Q: An arginine sits among acidic residues in a loop of GrpE, a nucleotide exchange factor from Actinomycetes, and a nanobody is modelled against it. What can replacements teach us about this site?

The target, possibly one domain of the protein: MIAKAAAWWRQMRRGRGETPPDPERDLLVAAMIDIGDRLRDRDPALWKRLNRHLGEVGVECVIVDGQPYDERLHDAVGREPTADPDLQKTVASTERAGYVDRGRVLRLPEVMVFRTEGIGDDG

The starting nanobody: QVQLVESGGGLVQPRGSLRLSCAASGFVSHIFLISWYRQAPGKEREMVSTIIFPNNSTNYSDSVKGRFTISRDNAKNTVYLHMNSLKPEDTAVYYCNAVTRGEEPWGQGTQVTVSS

A model of the two together, with the target as the first chain:
């Protein structure tokens, strides 16, 4: 029977060690991240809940507030003025969280970086 | 350039333990995360565990959760995979992979064989 042979063939292909792309999962993950970005300021508790669910399927949220800024690990989207030299070139805030899906970086954290630029310009 | 060298593989009995090492060299300050992957004969390479450097968060595949632990020694630029309660299905070549902004280098792999 041709239909029965085709079904058996598809089952055999799934079992041969090839992992098919999962574009539908990837679209859902991207959508949840996008929705989460819009939700974060409006309902932080729900945003944290969303991230716990993403973590259960291997998608990790990355927040880097207070860490030293590193242009190789963070995408700077702006600067935050500070008079405190101990804060110079540290991450003031993570404006959009970074995300990692089972070892693949979906995006780096987008950050505001503390700068003494206004103070240094006067000096 | 970042280079990765795995070590610590070998032959082990079921329910045994091994510690794999992934030693990083070169521009190690560029590393955002390190993952362990494994590939058994005839299977796709699969993620085993990831450690994310900025916040030290960790992630594990369901098949190794509770048995494997990933850890990092920053002084030695080395990531470890502590494998406990090993099973024959853990038999594979284990690779470490680093993700940096500009490249995603792989190690050469280390063979782990769990005899039945």
């Amino acid at each position: 029977m041709i239909a029965k042979a085709a079904a058996w063939w598809r089952q055999m292909r799934r079992g041969r060690g090839e992992t098919p792309p999962d574009p539908e999962r990837d679209l859902l993950v991207a959508a949840m991240i996008d929705i989460g970005d819009r939700l974060r300021d409006r309902d932080p508790a729900l945003w944290k809940r969303l991230n716990r669910h993403l973590g259960e399927v291997g998608v990790e949220c990355v927040i880097v507030d207070g860490q030293p800024y590193d242009e190789r690990l963070h995408d700077a989207v702006g600067r935050e003025p500070t008079a405190d030299p101990d804060l110079q070139k540290t991450v003031a805030s993570t404006e959009r969280a970074g995300y990692v899906d089972r070892g693949r970086v979906l995006r780096l954290p987008e950050v505001m970086v503390f700068r003494t630029e206004g103070i240094g310009d006067d000096g | 350039q970042v280079q990765l060298v795995e070590s610590g593989g070998g032959l082990v009995q079921p329910r045994g333990s091994l510690r794999l090492s992934c030693a990083a060299s070169g521009f190690v300050s560029h590393i955002f995360l390190i993952s362990w992957y494994r590939q058994a004969p005839g299977k796709e390479r699969e993620m085993v565990s990831t450690i994310i450097f900025p916040n030290n968060s960790t992630n594990y595949s369901d098949s190794v959760k509770g048995r494997f632990t990933i850890s990092r020694d920053n002084a030695k630029n080395t990531v470890y995979l502590h494998m406990n309660s090993l099973k024959p299905e853990d038999t594979a070549v284990y690779y470490c992979n680093a993700v940096t902004r500009g490249e995603e280098p792989w190690g050469q792999g280390t063979q782990v064989t769990v005899s039945s």

A: Every structure and outcome here is computed, so treat each effect as plausible but unmeasured. Numbering runs sequentially along each chain, without an antibody scheme. Replacements are always in the nanobody, and each design is built on and compared with the baseline, the best so far.

Initially, nanobody F32, L33 and I52 cover a hydrophobic patch that includes target V62, L73, V100 and V105. Nanobody H30 and R101 flank that loop arginine, target R72.

Q: What comes of I31→T + R101→G, in CDR1 and CDR3?

A: It ranks better and becomes the baseline. Threonine, like isoleucine, only grazes target L73. Glycine gives up packing on target R72, a hydrogen bond to E71's backbone and a salt bridge with D75. Meanwhile, nanobody H30 gains a hydrogen bond and packing with target D70, which may compensate. Neither replacement can be credited from this pair.

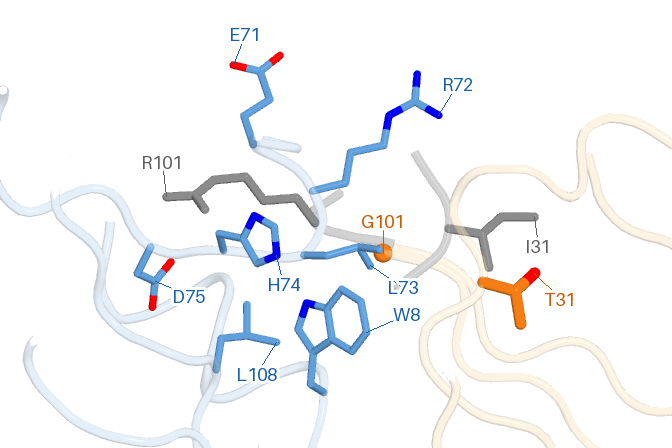
R101→G + I31→T near target R72, L73 and D75, with old side chains gray, new ones orange and target residues blue. Throughout, dashed lines are the polar contacts of just the one model drawn; the text goes by what most predictions agree on, which may be fewer bonds.

Q: And S57→I + N59→S in CDR2?

A: That ranks far worse, with no reliable placement on GrpE. S57 skims target E60, while N59 rests against G58 and E60. A shorter serine may lose that fit, or isoleucine may suit the acidic neighbor poorly.

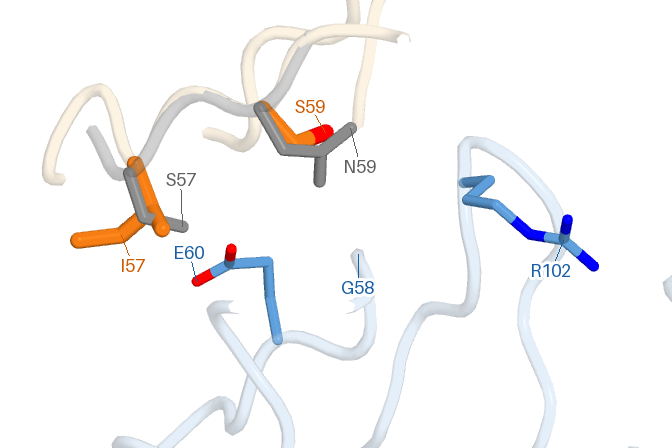
N59→S + S57→I on the earlier pose, beside target G58 and E60.

Q: How does N55→Q + G101→N fare?

A: Far worse, and the complex becomes uncertain. N55 in CDR2 hydrogen-bonds to the backbone of target C61. Glutamine keeps the amide but may overshoot, while asparagine adds bulk near target R72 and L73.

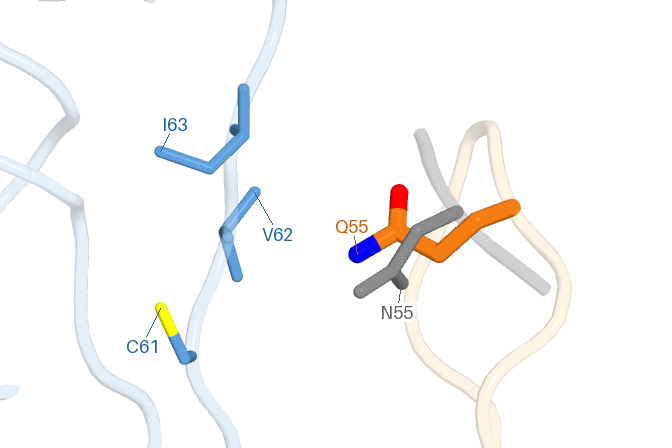
N55→Q on the earlier pose, beside target C61 and V62.

Q: What about L33→Y + N97→P, in CDR1 and CDR3?

A: The pair ranks far worse. L33 lies against target V100 and G103, and N97 has no lasting contact. With no dependable pose, we can only infer that tyrosine crowds the patch or proline distorts the base of CDR3.

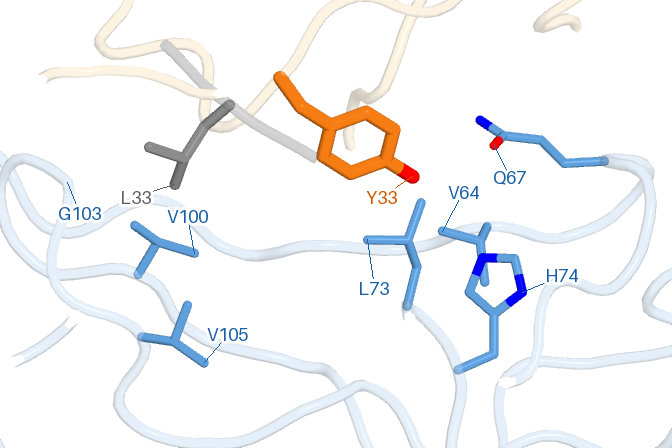
L33→Y near target V100, G103 and V105.

Q: Take G101→F alone.

A: It ranks far worse. Glycine just brushes target R72 and L73, and with phenylalanine the model cannot settle on a complex. A rigid, nonpolar ring probably fits this charged loop poorly.

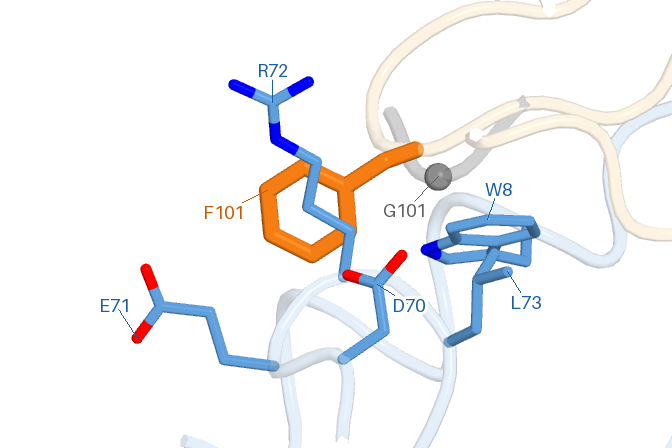
G101→F on the earlier pose, near target E71, R72 and L73.

Q: Where does T100→S + E104→Y in CDR3 land?

A: Far below the baseline, without a trustworthy pose. Nanobody T100 has only slight contact with target L73, as does E104 with W8, so the contacts do not explain the drop.

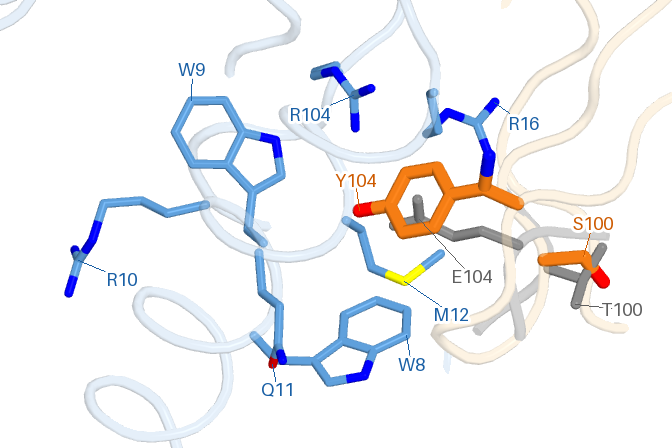
E104→Y + T100→S near target W8, M12 and R16.

Q: What does F32→M + N55→I do?

A: The design ranks far worse and has no clear placement. F32 nestles among target V62, L73, V105 and P109, where flexible methionine may be a poor substitute for a flat ring. Isoleucine also cannot make N55's side-chain hydrogen bond to target C61.

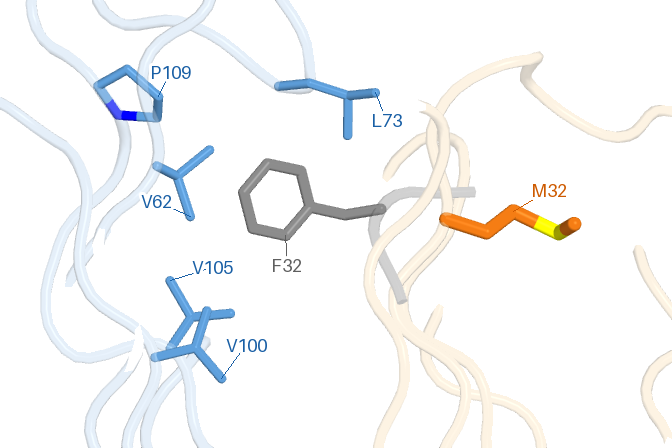
F32→M on the earlier pose, among target V62, L73, V105 and P109.

Q: And S57→T + T100→H?

A: This ranks far worse, leaving the pose unresolved. The original residues only skim target E60 and L73, respectively. Both replacements add bulk, but such light contacts offer no clear explanation.

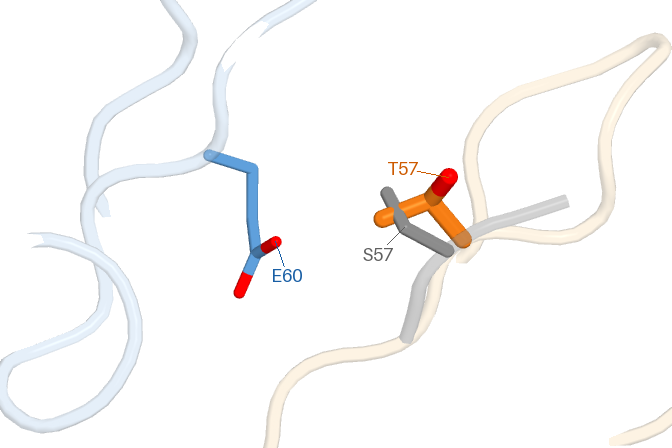
S57→T on the earlier pose, beside target E60.

Q: Consider H30→R + P54→S + G101→T, one in each CDR.

A: Together they rank far worse, and no convincing complex emerges. H30 hydrogen-bonds to target D70 and leans on R72, which could repel another arginine. Serine may lose P54's packing on target V62 and V64, and threonine restricts the backbone more than glycine. Any could contribute.

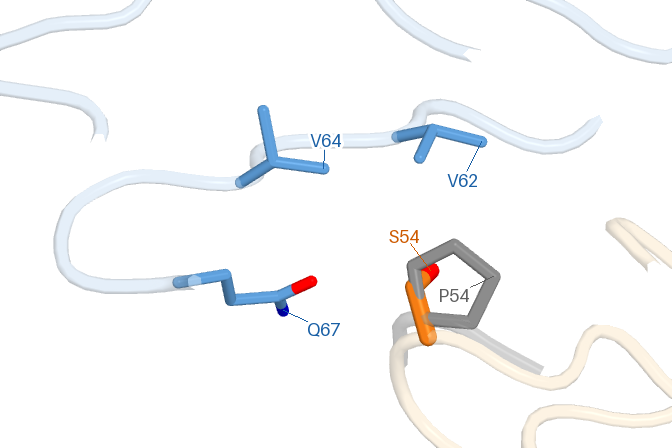
P54→S on the earlier pose, near target V62, V64 and Q67.

Q: What happens with I52→P in CDR2?

A: Alone, it ranks far worse. Isoleucine sits against target E60 and V100, whereas proline yields no credible pose. It probably shortens the hydrophobic reach and disturbs the nanobody's backbone.

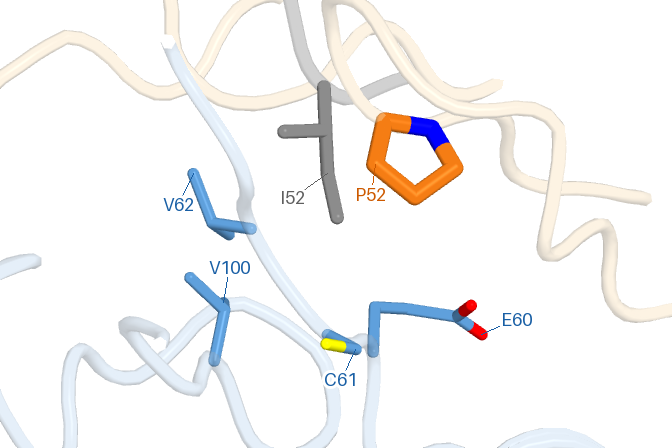
I52→P near target E60, V62 and V100.

Q: How about H30→Q + N55→V?

A: The ranking is far worse and the placement unclear. Glutamine may not reproduce the histidine's fit against target D70 and R72, and valine has no polar group for the backbone of target C61.

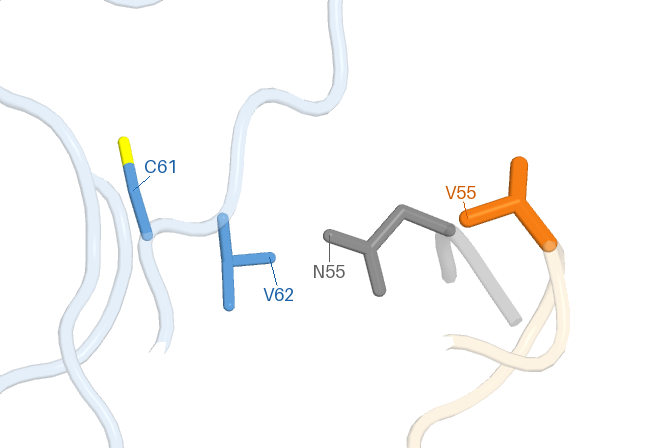
N55→V on the earlier pose, beside target C61 and V62.

Q: What does G101→R give?

A: A design that ranks better, and the new baseline. Where glycine hardly reaches the loop, arginine hydrogen-bonds to the backbones of target E71 and H74, packs against R72 and L108, and forms a salt bridge with D75. Its own backbone bonds to that of target R72, and nanobody L33 gains contact with target V105. A long side chain with a positive tip appears well matched to these oxygens.

Only I31→T now separates this design from the start, so threonine helps, although its faint contact does not show why.

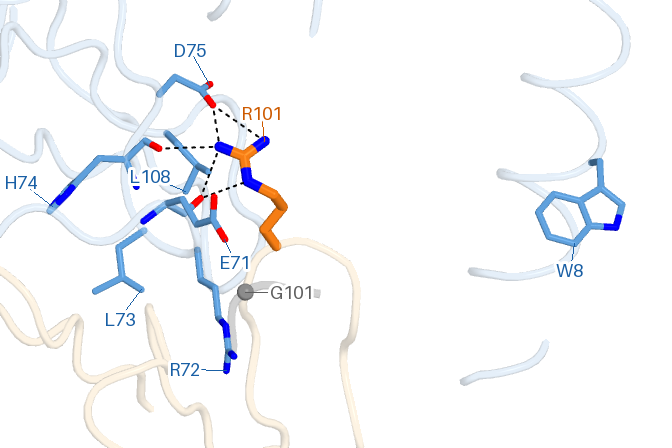
G101→R beside target E71, R72, H74, D75 and L108.

Q: And P54→A + S57→A + T100→L?

A: This ranks better, and all three pass into the baseline. A54 keeps the backbone hydrogen bond to target Q67 but loses proline's packing on V62 and V64. A57, like serine, grazes target E60. Leucine trades threonine's hydrogen bond to the backbone of target R72 for packing against that residue. Arginine's hydrocarbon stem may suit leucine, but no replacement is isolated here.

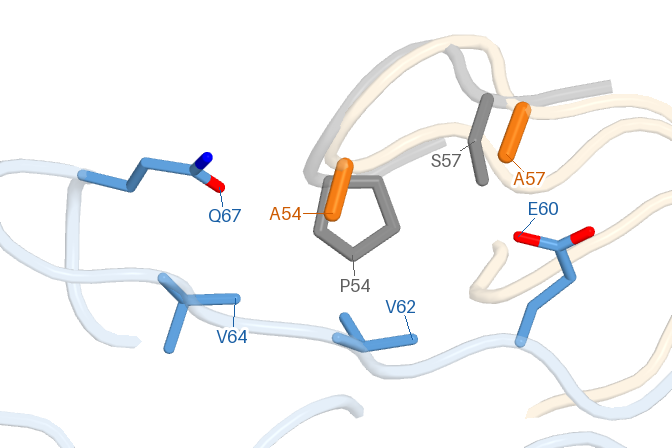
P54→A + S57→A near target E60, V62, V64 and Q67.

Q: What follows from R101→L?

A: It ranks far worse, with no dependable pose. Leucine cannot supply arginine's salt bridge to target D75 or its side-chain hydrogen bonds. Since glycine is tolerated, nonpolar bulk against this polar loop probably matters too.

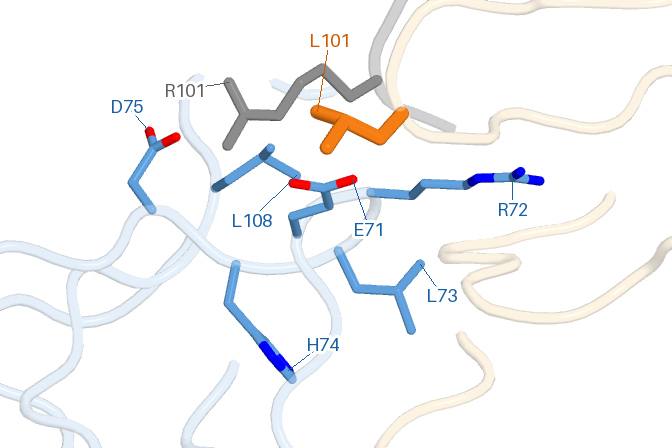
R101→L on the earlier pose, near target E71, H74 and D75.

Q: How does F32→Y + T50→E compare?

A: It ranks far worse, and its position on GrpE is uncertain. F32 is surrounded by target V62, L73, V100, V105, L108 and P109, where a hydroxyl could be costly to bury. Glutamate in CDR2 may also crowd target G103, against which T50 rests.

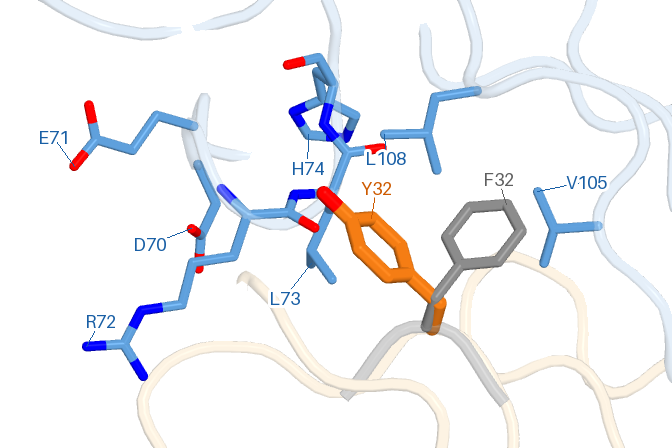
F32→Y on the earlier pose, near target L73, V105 and L108.

Q: Take L33→F + S35→D + N59→S.

A: The trio ranks far worse and finds no settled pose. Phenylalanine may overfill L33's place on target V100 and V105. Aspartate adds charge near target G103, which S35 only brushes, and N59 now merely skims target G58, E60 and R102. The cause cannot be singled out.

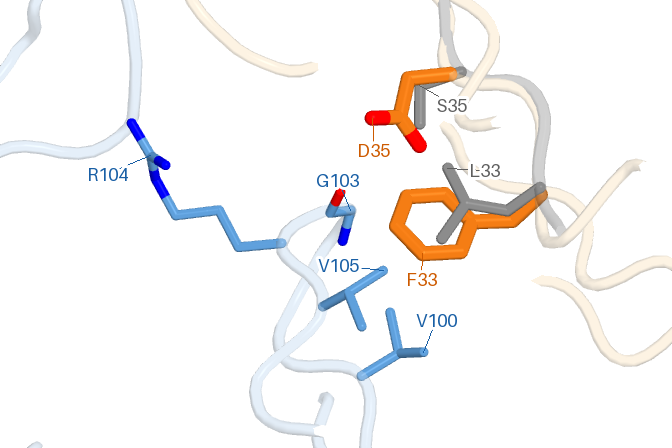
L33→F + S35→D on the earlier pose, near target V100, G103 and V105.

Q: What about F32→E by itself?

A: That ranks far worse, with no credible complex. It removes the ring from among the target's valines and leucines and presumably leaves a charge with nothing to pair with.

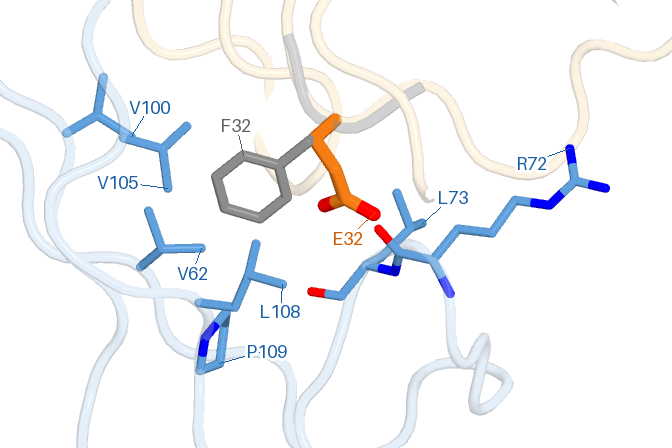
F32→E on the earlier pose, among target V62, L73, V100 and V105.

Q: And T31→I + I52→L + L100→T?

A: This ranks far worse, and the placement is unreliable. It undoes the helpful threonine near target L73 and removes the leucine lying on target R72. Leucine at 52, branched differently from isoleucine, may also fit target E60, V62 and V100 less well.

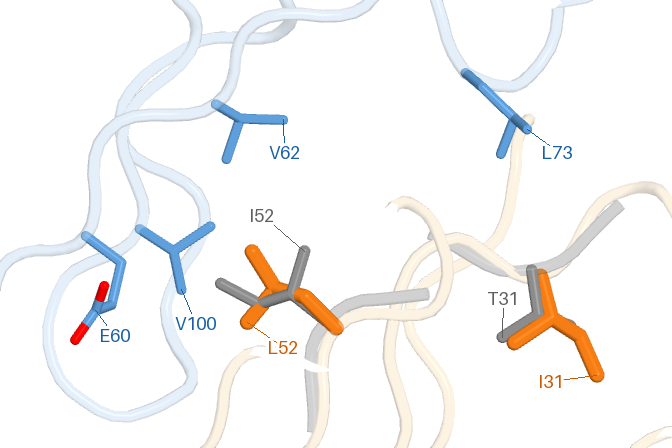
I52→L + T31→I on the earlier pose, near target E60, V62, L73 and V100.

Q: What comes of H30→Q + T50→Y + R101→H?

A: A far worse ranking, without a clear pose. Glutamine may weaken the bond to target D70, and tyrosine may crowd target G103. Histidine, shorter than arginine and mostly neutral, is unlikely to keep the salt bridge with target D75.

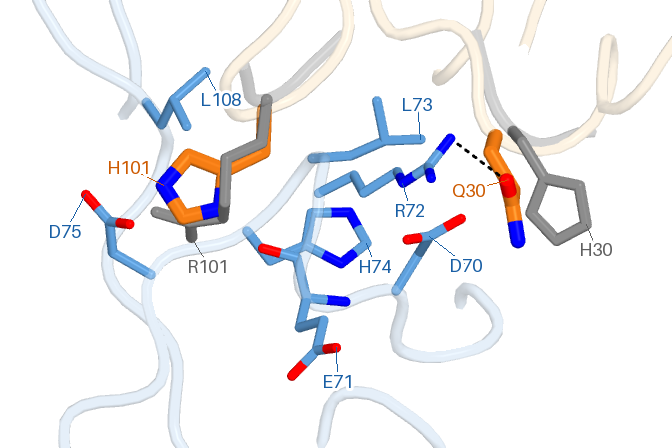
R101→H + H30→Q near target D70, R72 and D75.

Q: Which design is best overall?

A: The one carrying I31→T + P54→A + S57→A + T100→L. It ranks far better than the start, and its interface is predicted with confidence. The framework contributes too: nanobody E44 forms a salt bridge with target R13, while Y37, M47 and W106 rest on target E18, R102 and R16, respectively.

Its sequence: QVQLVESGGGLVQPRGSLRLSCAASGFVSHTFLISWYRQAPGKEREMVSTIIFANNATNYSDSVKGRFTISRDNAKNTVYLHMNSLKPEDTAVYYCNAVLRGEEPWGQGTQVTVSS

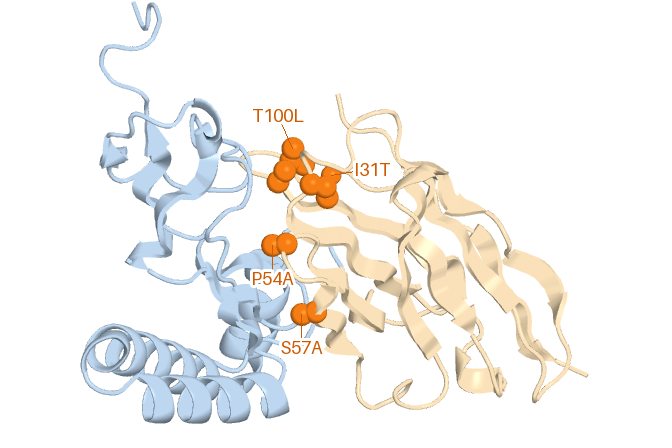
The whole final complex, with the target pale blue, the nanobody pale orange and side chains differing from the start as orange spheres.

Q: So what does this target want from a binder?

A: For its hydrophobic patch, the predictions favor a nonpolar ring at nanobody position 32, supported by aliphatic L33 and I52. For its charged loop, they favor R101 reaching target D75 and the nearby backbone, with H30 bonding to target D70. Threonine is preferred to isoleucine at 31, while A54, A57 and L100 are supported only as a group.

The predictions argue against a negative charge at 32, proline at 52, and leucine or phenylalanine at 101. More tentatively, since these replacements come only in combinations, they favor keeping N55 and avoiding larger side chains at 33 and 50.